The starting design is a 93-residue helical minibinder against a bacterial HD domain-containing protein.

Target sequence: MGSNIQQKELVLATESFIRQHFAADSSGHDWWHIHRVRNMAVHLGKKEGGDLFLIEMAALLHDLDDWKLGNGENTSKTKSWLKQISIDKKDADKIEQIIEQVSFKGAGVETKADSLEAQIVQDADRLDAIGAIGIARTFAYGGNKGRLLHHPDIEPQLHNSFEEYKKTTAPTINHFYEKLLLLKDRMNTKAAQEIAEERHRFMEDFLAQFFLEWDCKK

Starting binder: MNVDSFTEEELYEMYKKYTKKAEKEFQEYLKEEGLTPADIWEFSGDKSDPYEDAESVFLFVLYKVVGEDFPGLNLKQVSRLLSLVLKAGRKRN

Predicted complex (target, then binder):
Amino acid sequence: MGSNIQQKELVLATESFIRQHFAADSSGHDWWHIHRVRNMAVHLGKKEGGDLFLIEMAALLHDLDDWKLGNGENTSKTKSWLKQISIDKKDADKIEQIIEQVSFKGAGVETKADSLEAQIVQDADRLDAIGAIGIARTFAYGGNKGRLLHHPDIEPQLHNSFEEYKKTTAPTINHFYEKLLLLKDRMNTKAAQEIAEERHRFMEDFLAQFFLEWDCKK
Amino acid sequence: MNVDSFTEEELYEMYKKYTKKAEKEFQEYLKEEGLTPADIWEFSGDKSDPYEDAESVFLFVLYKVVGEDFPGLNLKQVSRLLSLVLKAGRKRN
Repeated sequence: MGSNIQQKELVLATESFIRQHFAADSSGHDWWHIHRVRNMAVHLGKKEGGDLFLIEMAALLHDLDDWKLGNGENTSKTKSWLKQISIDKKDADKIEQIIEQVSFKGAGVETKADSLEAQIVQDADRLDAIGAIGIARTFAYGGNKGRLLHHPDIEPQLHNSFEEYKKTTAPTINHFYEKLLLLKDRMNTKAAQEIAEERHRFMEDFLAQFFLEWDCKK
Repeated sequence: MNVDSFTEEELYEMYKKYTKKAEKEFQEYLKEEGLTPADIWEFSGDKSDPYEDAESVFLFVLYKVVGEDFPGLNLKQVSRLLSLVLKAGRKRN
């Protein structure tokens, strides 16, 4: 086991590495997203009782890898970084397991061997997609991709196939009905669920007002 | 149809049915694309949307399997039903 001082040093080094890595990144994941997820994950960990070192390290590293490796070749930036800082192997293995589970973002409803730490980091990442910041992030990304805010003739649609889904250029407002309004019911921990309920209510109020203004009723 | 009229027990049975079916179809998609949990995710970048990830794809499948049983509902109504269904599953789990 490393000392608390050694753990703090490893976290600071990892934070510095991640800030540099994402400094030139123009994708939808930036350092400030990672900063918010890390802070929320630590906050949830203090309430739920997880290993704060593992939580913080996994949160800092959770967006580092592209997950585009298709033939088993080891190109994991996370694995390389953990070796570079000489972190204890048992801690490195746990951090990698947490990140692997979070990178699927709770895609299914059953995940094998979810740890409390993985649940917490996943919850923190989901929470960043909802509420006031979630609304702002959603429209900023939609605008960057040239999506309309709303199109009254383009309803959120049930797609018949995955190929149709992949080709959609739906207005940004539809993303709320396709994903964001369900996230409060996909939280793993009680602490995250309580925060999600508040953020969800904020989004419902936002949507109600948005459509009233669209229709000149406010 | 009034989606708010389902009992808690009916919603929990839907939770079990639809999440199991959606999980199976999602895993078949991953297998057909050559993806496993241990290999690599290929969703990043292909959709040009930071919210187009594995969870978004799973939710698409979940909407689809529910919508097949409720063809008269629009997506907003299916979304409301799914919120109730997922809530029922969370309470039991």

The binder's third helix supplies much of the interface. Its Phe58 lies against target residues 107 to 109, Val57 and Phe60 meet target Phe162, and Glu55 pairs with target Arg126 and Arg186. The preceding loop rests on target Tyr141, while the fourth helix runs past target Tyr177, Leu182 and Asp185.

All structures and mutation effects here are inferred from computer predictions, not measured. Each variant is compared with the parent sequence, the best design up to that point.

## Position 86, phenylalanine

With phenylalanine in place of Leu86, predicted binding is essentially unchanged. The leucine, on the fourth helix, touches target Leu182 and Asp185. The ring keeps only Asp185, and binder Arg90 loses its hydrogen bond to target Gln193. Extra bulk appears to offer nothing, and leucine stays.

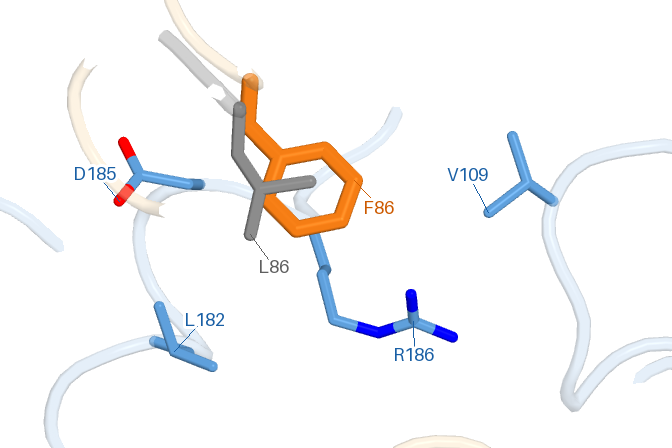
Phenylalanine (orange) in place of Leu86 (gray), with target Val109, Leu182, Asp185 and Arg186 in blue. Only one of the repeated predictions is pictured each time, with dashes for its possible hydrogen bonds; the description keeps to bonds found in a majority of the models.

## Position 29, arginine

Arginine in place of Tyr29 improves the modelled interface, and this variant becomes the parent sequence. The first-helix tyrosine rests on target Phe162, which arginine only grazes. The binder shifts, bringing its Ser79 against target Tyr177 and its Ser48 backbone into a hydrogen bond with target His29. The benefit may come from this repositioning more than from arginine itself.

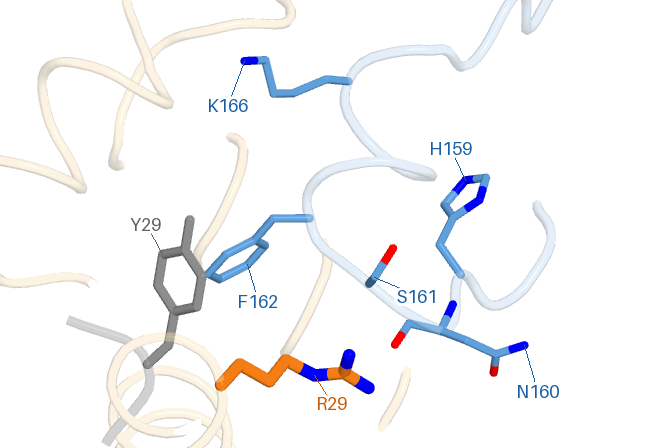
Arginine in place of Tyr29, near target Phe162 and Lys166.

## Position 23, methionine

Methionine in place of Glu23 reduces predicted binding and is dropped. This first-helix glutamate only brushes target Gly108 and Val109 in the parent sequence, and methionine sits more fully against both. However, binder Ser48 loses its hold on target His29, which may outweigh the local gain.

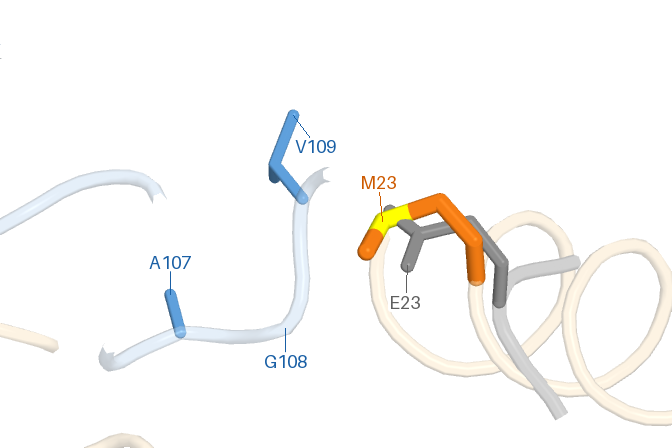
Methionine in place of Glu23, beside target Ala107, Gly108 and Val109.

## Position 37, lysine

The modelled interface deteriorates with lysine in place of Pro37, so proline stays. In its loop, proline makes only glancing contact with target Trp67, whereas lysine lies against target Phe104. The contacts do not explain the decline, though proline's rigid backbone may help shape the loop.

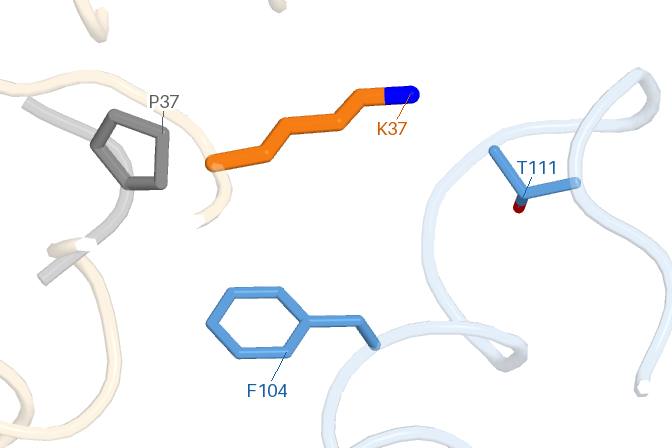
Lysine in place of Pro37, near target Phe104 and Thr111, with the old binder overlaid on the new pose.

## Position 75, phenylalanine

Phenylalanine in place of Leu75 leaves predicted binding about the same. This fourth-helix position keeps target Pro156 and Tyr177, and trades target Asn174 and a backbone hydrogen bond to Glu155 for Gln157, Leu158 and Glu178. As the binder shifts, its Asp46 gains a salt bridge to target Lys145 while its Ser48 and Ser79 lose hydrogen bonds. Gains and losses seem to cancel, and leucine is retained.

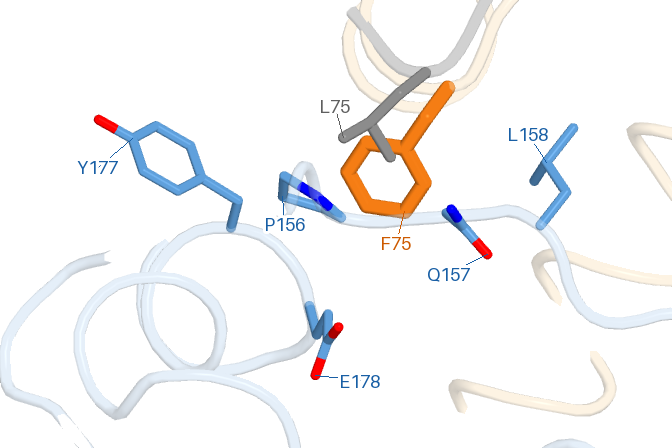
Phenylalanine in place of Leu75, near target Pro156, Leu158 and Tyr177, with the old binder overlaid on the new pose.

## Position 41, phenylalanine

Predicted binding is effectively unchanged by phenylalanine in place of Trp41. Both second-helix side chains contact target Ser103 and Phe104, and phenylalanine also reaches target Trp67. Either aromatic ring seems adequate against this largely aromatic patch. The parent sequence keeps tryptophan.

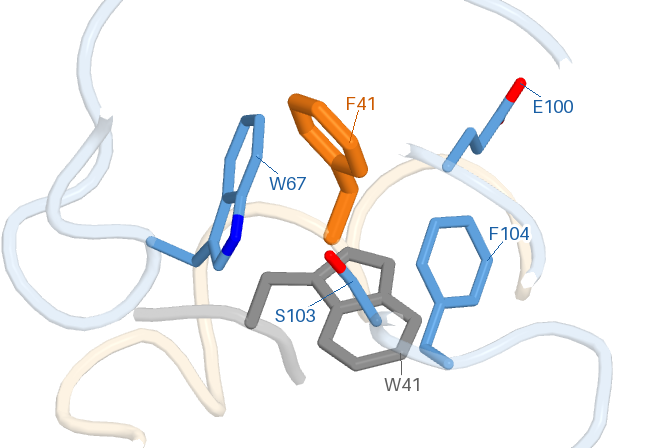
Phenylalanine in place of Trp41, near target Trp67, Ser103 and Phe104, with the old binder overlaid on the new pose.

## Positions 52 and 63

This variant has methionine in place of Glu52 and leucine in place of Tyr63. Predicted binding is improved, and both are carried forward. Neither old residue holds a consistent target contact in the parent sequence. Met52, in the loop before the third helix, now lies against target Tyr165 and Lys166, and Leu63, on that helix, meets target Glu178. Binder Lys47 also gains hydrogen bonds to the target backbone at Asp63 and Asp65.

Nonpolar side chains plausibly suit the target's tyrosine ring and the carbon stems of its charged residues, but the gain cannot be assigned to either mutation alone.

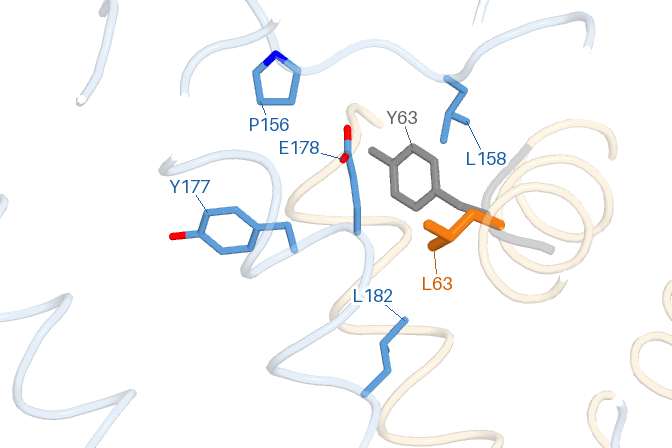
Leucine in place of Tyr63, near target Leu158, Tyr177, Glu178 and Leu182.

## Position 75, phenylalanine again

On the updated parent sequence, phenylalanine in place of Leu75 again leaves predicted binding essentially unchanged. The ring keeps leucine's contacts with target Pro156, Tyr177 and Glu178 and adds Leu158, while binder Pro37 parts from target Phe104. Leucine apparently covers this surface well enough, and it remains.

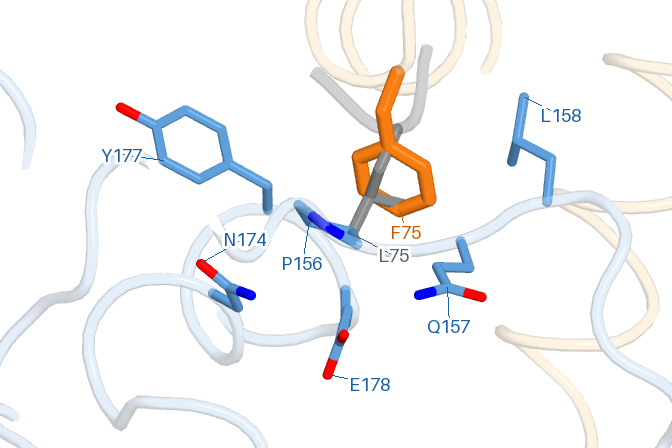
Phenylalanine in place of Leu75, among target Pro156, Leu158, Tyr177 and Glu178.

## Position 39, asparagine

With asparagine in place of Asp39, the modelled interface improves, and the mutation is kept. Neither loop residue touches the target consistently in this comparison, so direct contacts offer no explanation. Removing a negative charge might favor the loop's conformation or its approach to the target.

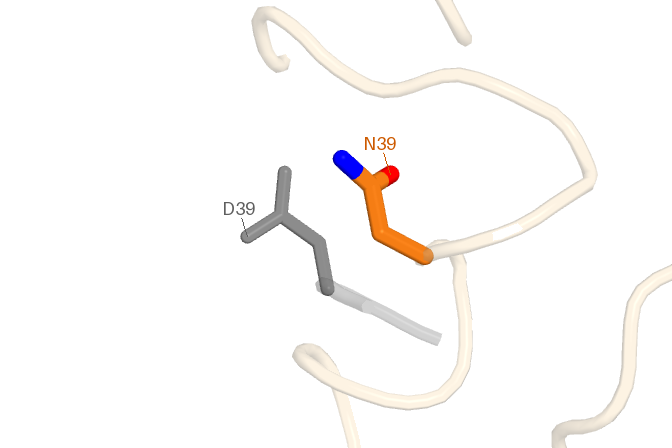
Asparagine in place of Asp39, with no target residue near enough to show.

## Position 86, proline

Proline in place of Leu86 reduces predicted binding and is not adopted. Leucine's contact with target Leu182 disappears, and proline finds no lasting partner. Proline also lacks the backbone hydrogen that a helix uses for bonding, so it may disturb the fourth helix as well as removing nonpolar contact.

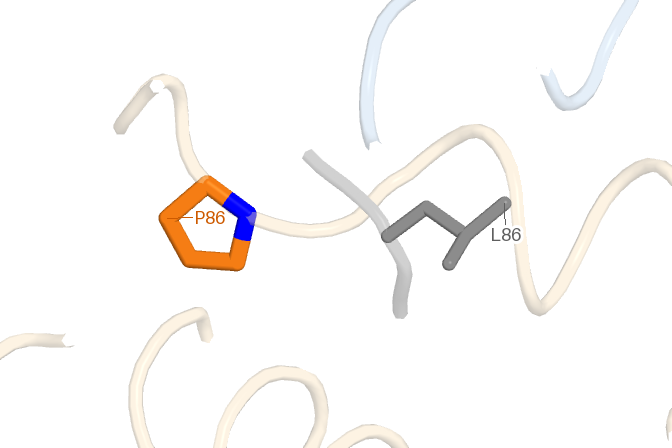
Proline in place of Leu86, with the old binder overlaid on the new pose and no target residue near enough to show.

## Position 29, leucine

Predicted binding is improved with leucine in place of Arg29, giving a new parent sequence. Both side chains lie against target Phe162 here, but an uncharged, nonpolar one probably suits the ring better. Since tyrosine fares worse than arginine, compact size may matter too. Elsewhere, binder Lys64 gains contact with target Asn160, and binder Asn74 with target Glu155.

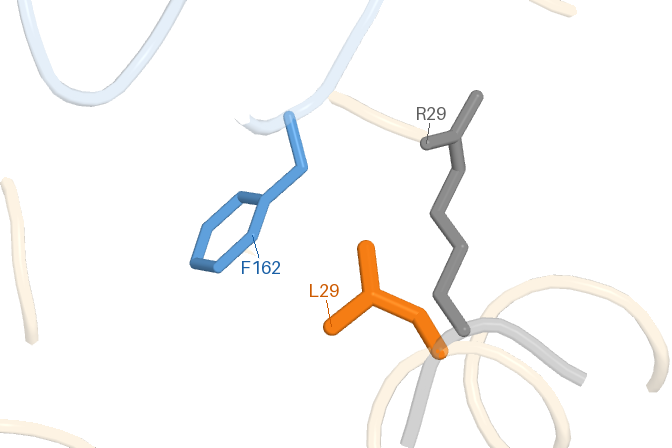
Leucine in place of Arg29, beside target Phe162.

## Positions 49 and 86

With leucine in place of Asp49 and proline in place of Leu86, the modelled interface deteriorates sharply, and neither is kept. The loop aspartate touches and hydrogen-bonds to target Tyr141, whereas leucine leaves it for target Lys166. Proline again loses target Leu182. The drop exceeds that of proline alone on an earlier parent sequence, which suggests a role for Asp49 without isolating it.

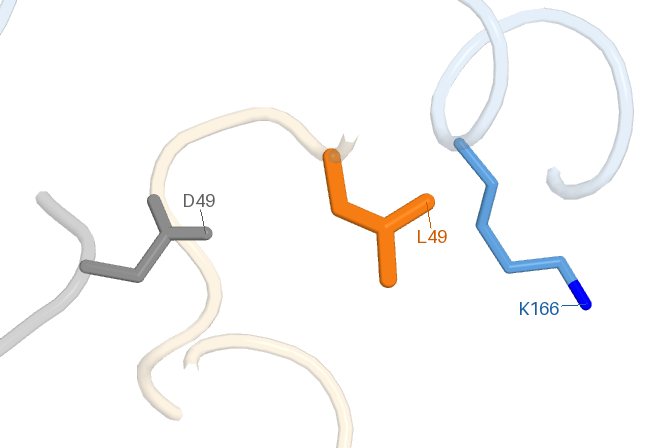
Leucine in place of Asp49, near target Lys166, with the old binder overlaid on the new pose.

## Position 51, phenylalanine

Phenylalanine in place of Tyr51 makes little difference to predicted binding. Both loop residues contact target Tyr141, Arg147 and His175 and form a backbone hydrogen bond to target Tyr165. The ring and backbone seem to do the work, leaving the hydroxyl dispensable. The parent sequence stands.

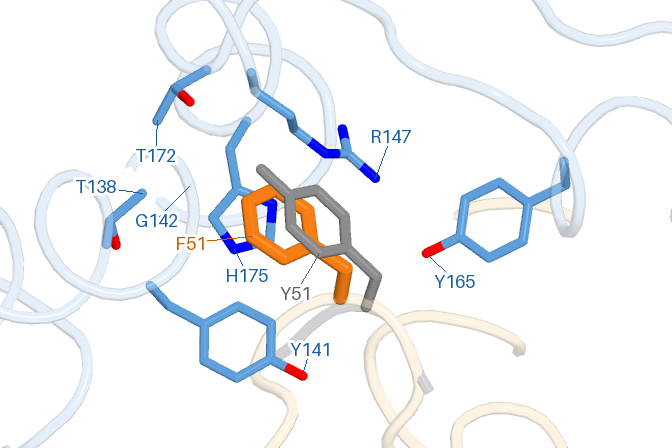
Phenylalanine in place of Tyr51, among target Tyr141, Arg147, Tyr165 and His175.

## Position 42, leucine

The modelled interface holds steady with leucine in place of Glu42. From the second helix, glutamate touches target Trp67 and Lys68, while leucine retains only Lys68. The negative charge appears to contribute little despite the neighboring lysine. The mutation is not carried forward.

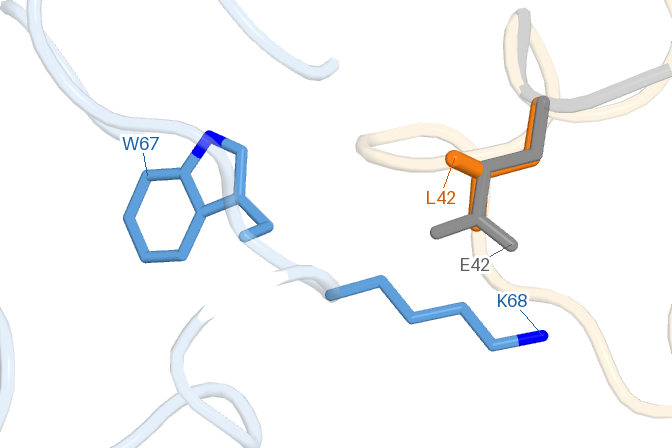
Leucine in place of Glu42, beside target Trp67 and Lys68.

## Position 43, leucine

Leucine in place of Phe43 improves predicted binding and joins the parent sequence. The second-helix phenylalanine contacts target Phe162 and Lys166, and leucine keeps just Phe162. Binder Glu33 now forms a salt bridge with that lysine, and binder Trp41 hydrogen-bonds to the backbone of target Asp66. The smaller side chain may free the lysine for a charged partner.

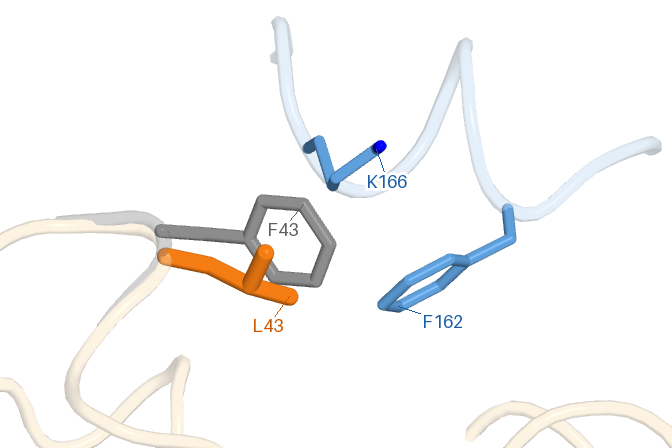
Leucine in place of Phe43, near target Phe162 and Lys166.

## Position 42, tyrosine

With tyrosine in place of Glu42, predicted binding is practically unchanged, and glutamate stays. Both lie against target Lys68 and Leu69, though only glutamate hydrogen-bonds to the latter's backbone. Together with the leucine variant, this suggests a position that tolerates quite different chemistry.

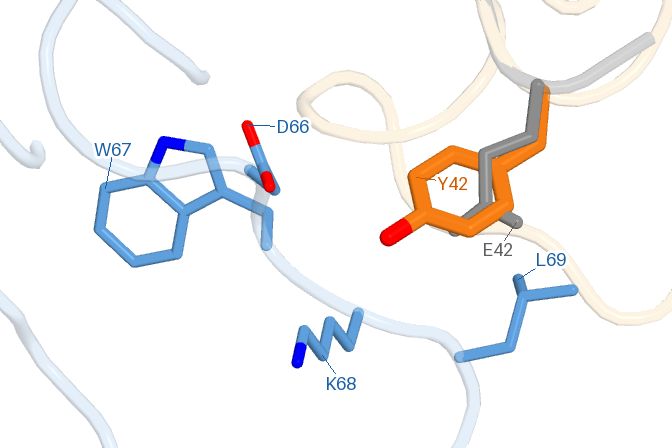
Tyrosine in place of Glu42, beside target Asp66, Trp67, Lys68 and Leu69.

## Position 52, serine

Predicted binding is reduced by serine in place of Met52, so methionine is retained. Methionine spans target Tyr165 and Lys166, while the short, polar serine holds neither, and neighboring binder Tyr51 loses target Tyr141. This single mutation supports a contribution from methionine itself, probably through its reach and nonpolar surface.

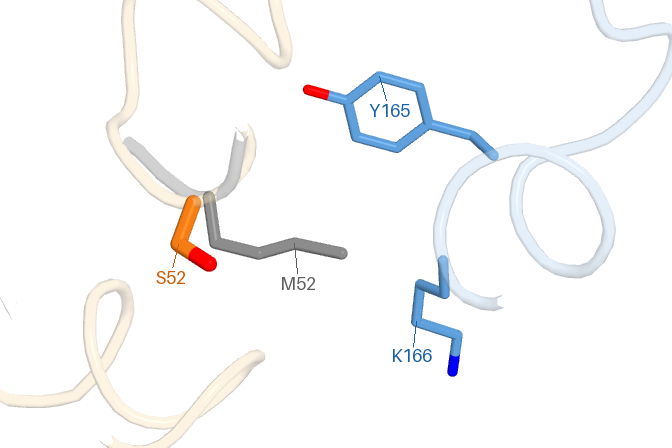
Serine in place of Met52, near target Tyr165 and Lys166.

## Position 57, phenylalanine

With phenylalanine in place of Val57, the modelled interface deteriorates, and valine stays. Both touch target Phe162 from the third helix, and phenylalanine adds contact and a backbone hydrogen bond with target Tyr165. However, binder Glu33 loses its salt bridge to target Lys166, and binder Asn74 its hydrogen bond to target Glu155. Fitting the ring may strain the wider interface.

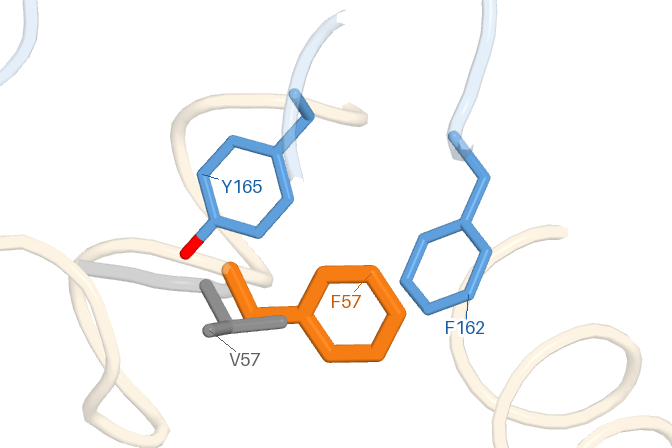
Phenylalanine in place of Val57, beside target Phe162 and Tyr165.

## The resulting design

The best design overall is the variant that introduces Leu43, which also carries Leu29, Asn39, Met52 and Leu63. Its predicted binding is greatly improved over the start, and its interface is modelled with confidence.

Final binder: MNVDSFTEEELYEMYKKYTKKAEKEFQELLKEEGLTPANIWELSGDKSDPYMDAESVFLFVLLKVVGEDFPGLNLKQVSRLLSLVLKAGRKRN

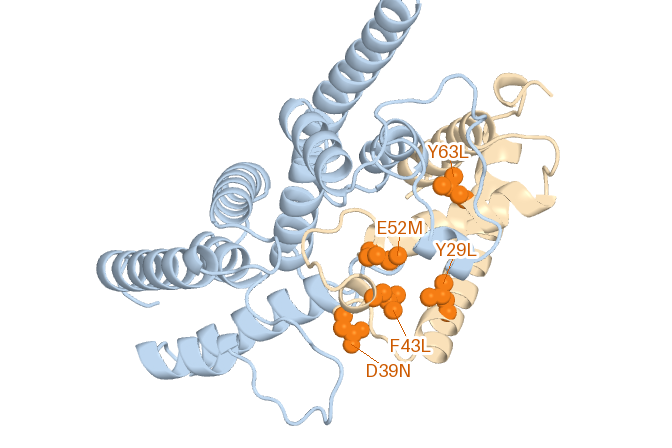
The final complex, with the target pale blue, the binder pale orange and side chains that differ from the start as orange spheres.

## What this target wants

The predictions favor modestly sized nonpolar side chains around target Phe162, supplied by binder Leu29, Leu43 and Val57; the aromatic alternative at each fares worse. Nearby, they favor a long nonpolar residue at binder position 52 to reach target Tyr165 and Lys166. Leucine suffices at binder positions 75 and 86, and the loop after the first helix does better with Pro37 and Asn39.

Other contacts persist from start to finish, though none is tested alone. Binder Phe58 covers target residues 107 to 109, and binder Phe60 meets target Phe162 and Tyr165. Acidic side chains supply polar anchors: binder Glu55 with target Arg126 and Arg186, binder Asp53 with target Lys179, and binder Asp49 with target Tyr141.

Binder positions 41 and 51 accept another aromatic ring, and position 42 is broadly tolerant. The predictions disfavor proline at binder position 86, serine at 52, and mutations at 23 and 57 that add local contact while hydrogen bonds or salt bridges are lost elsewhere.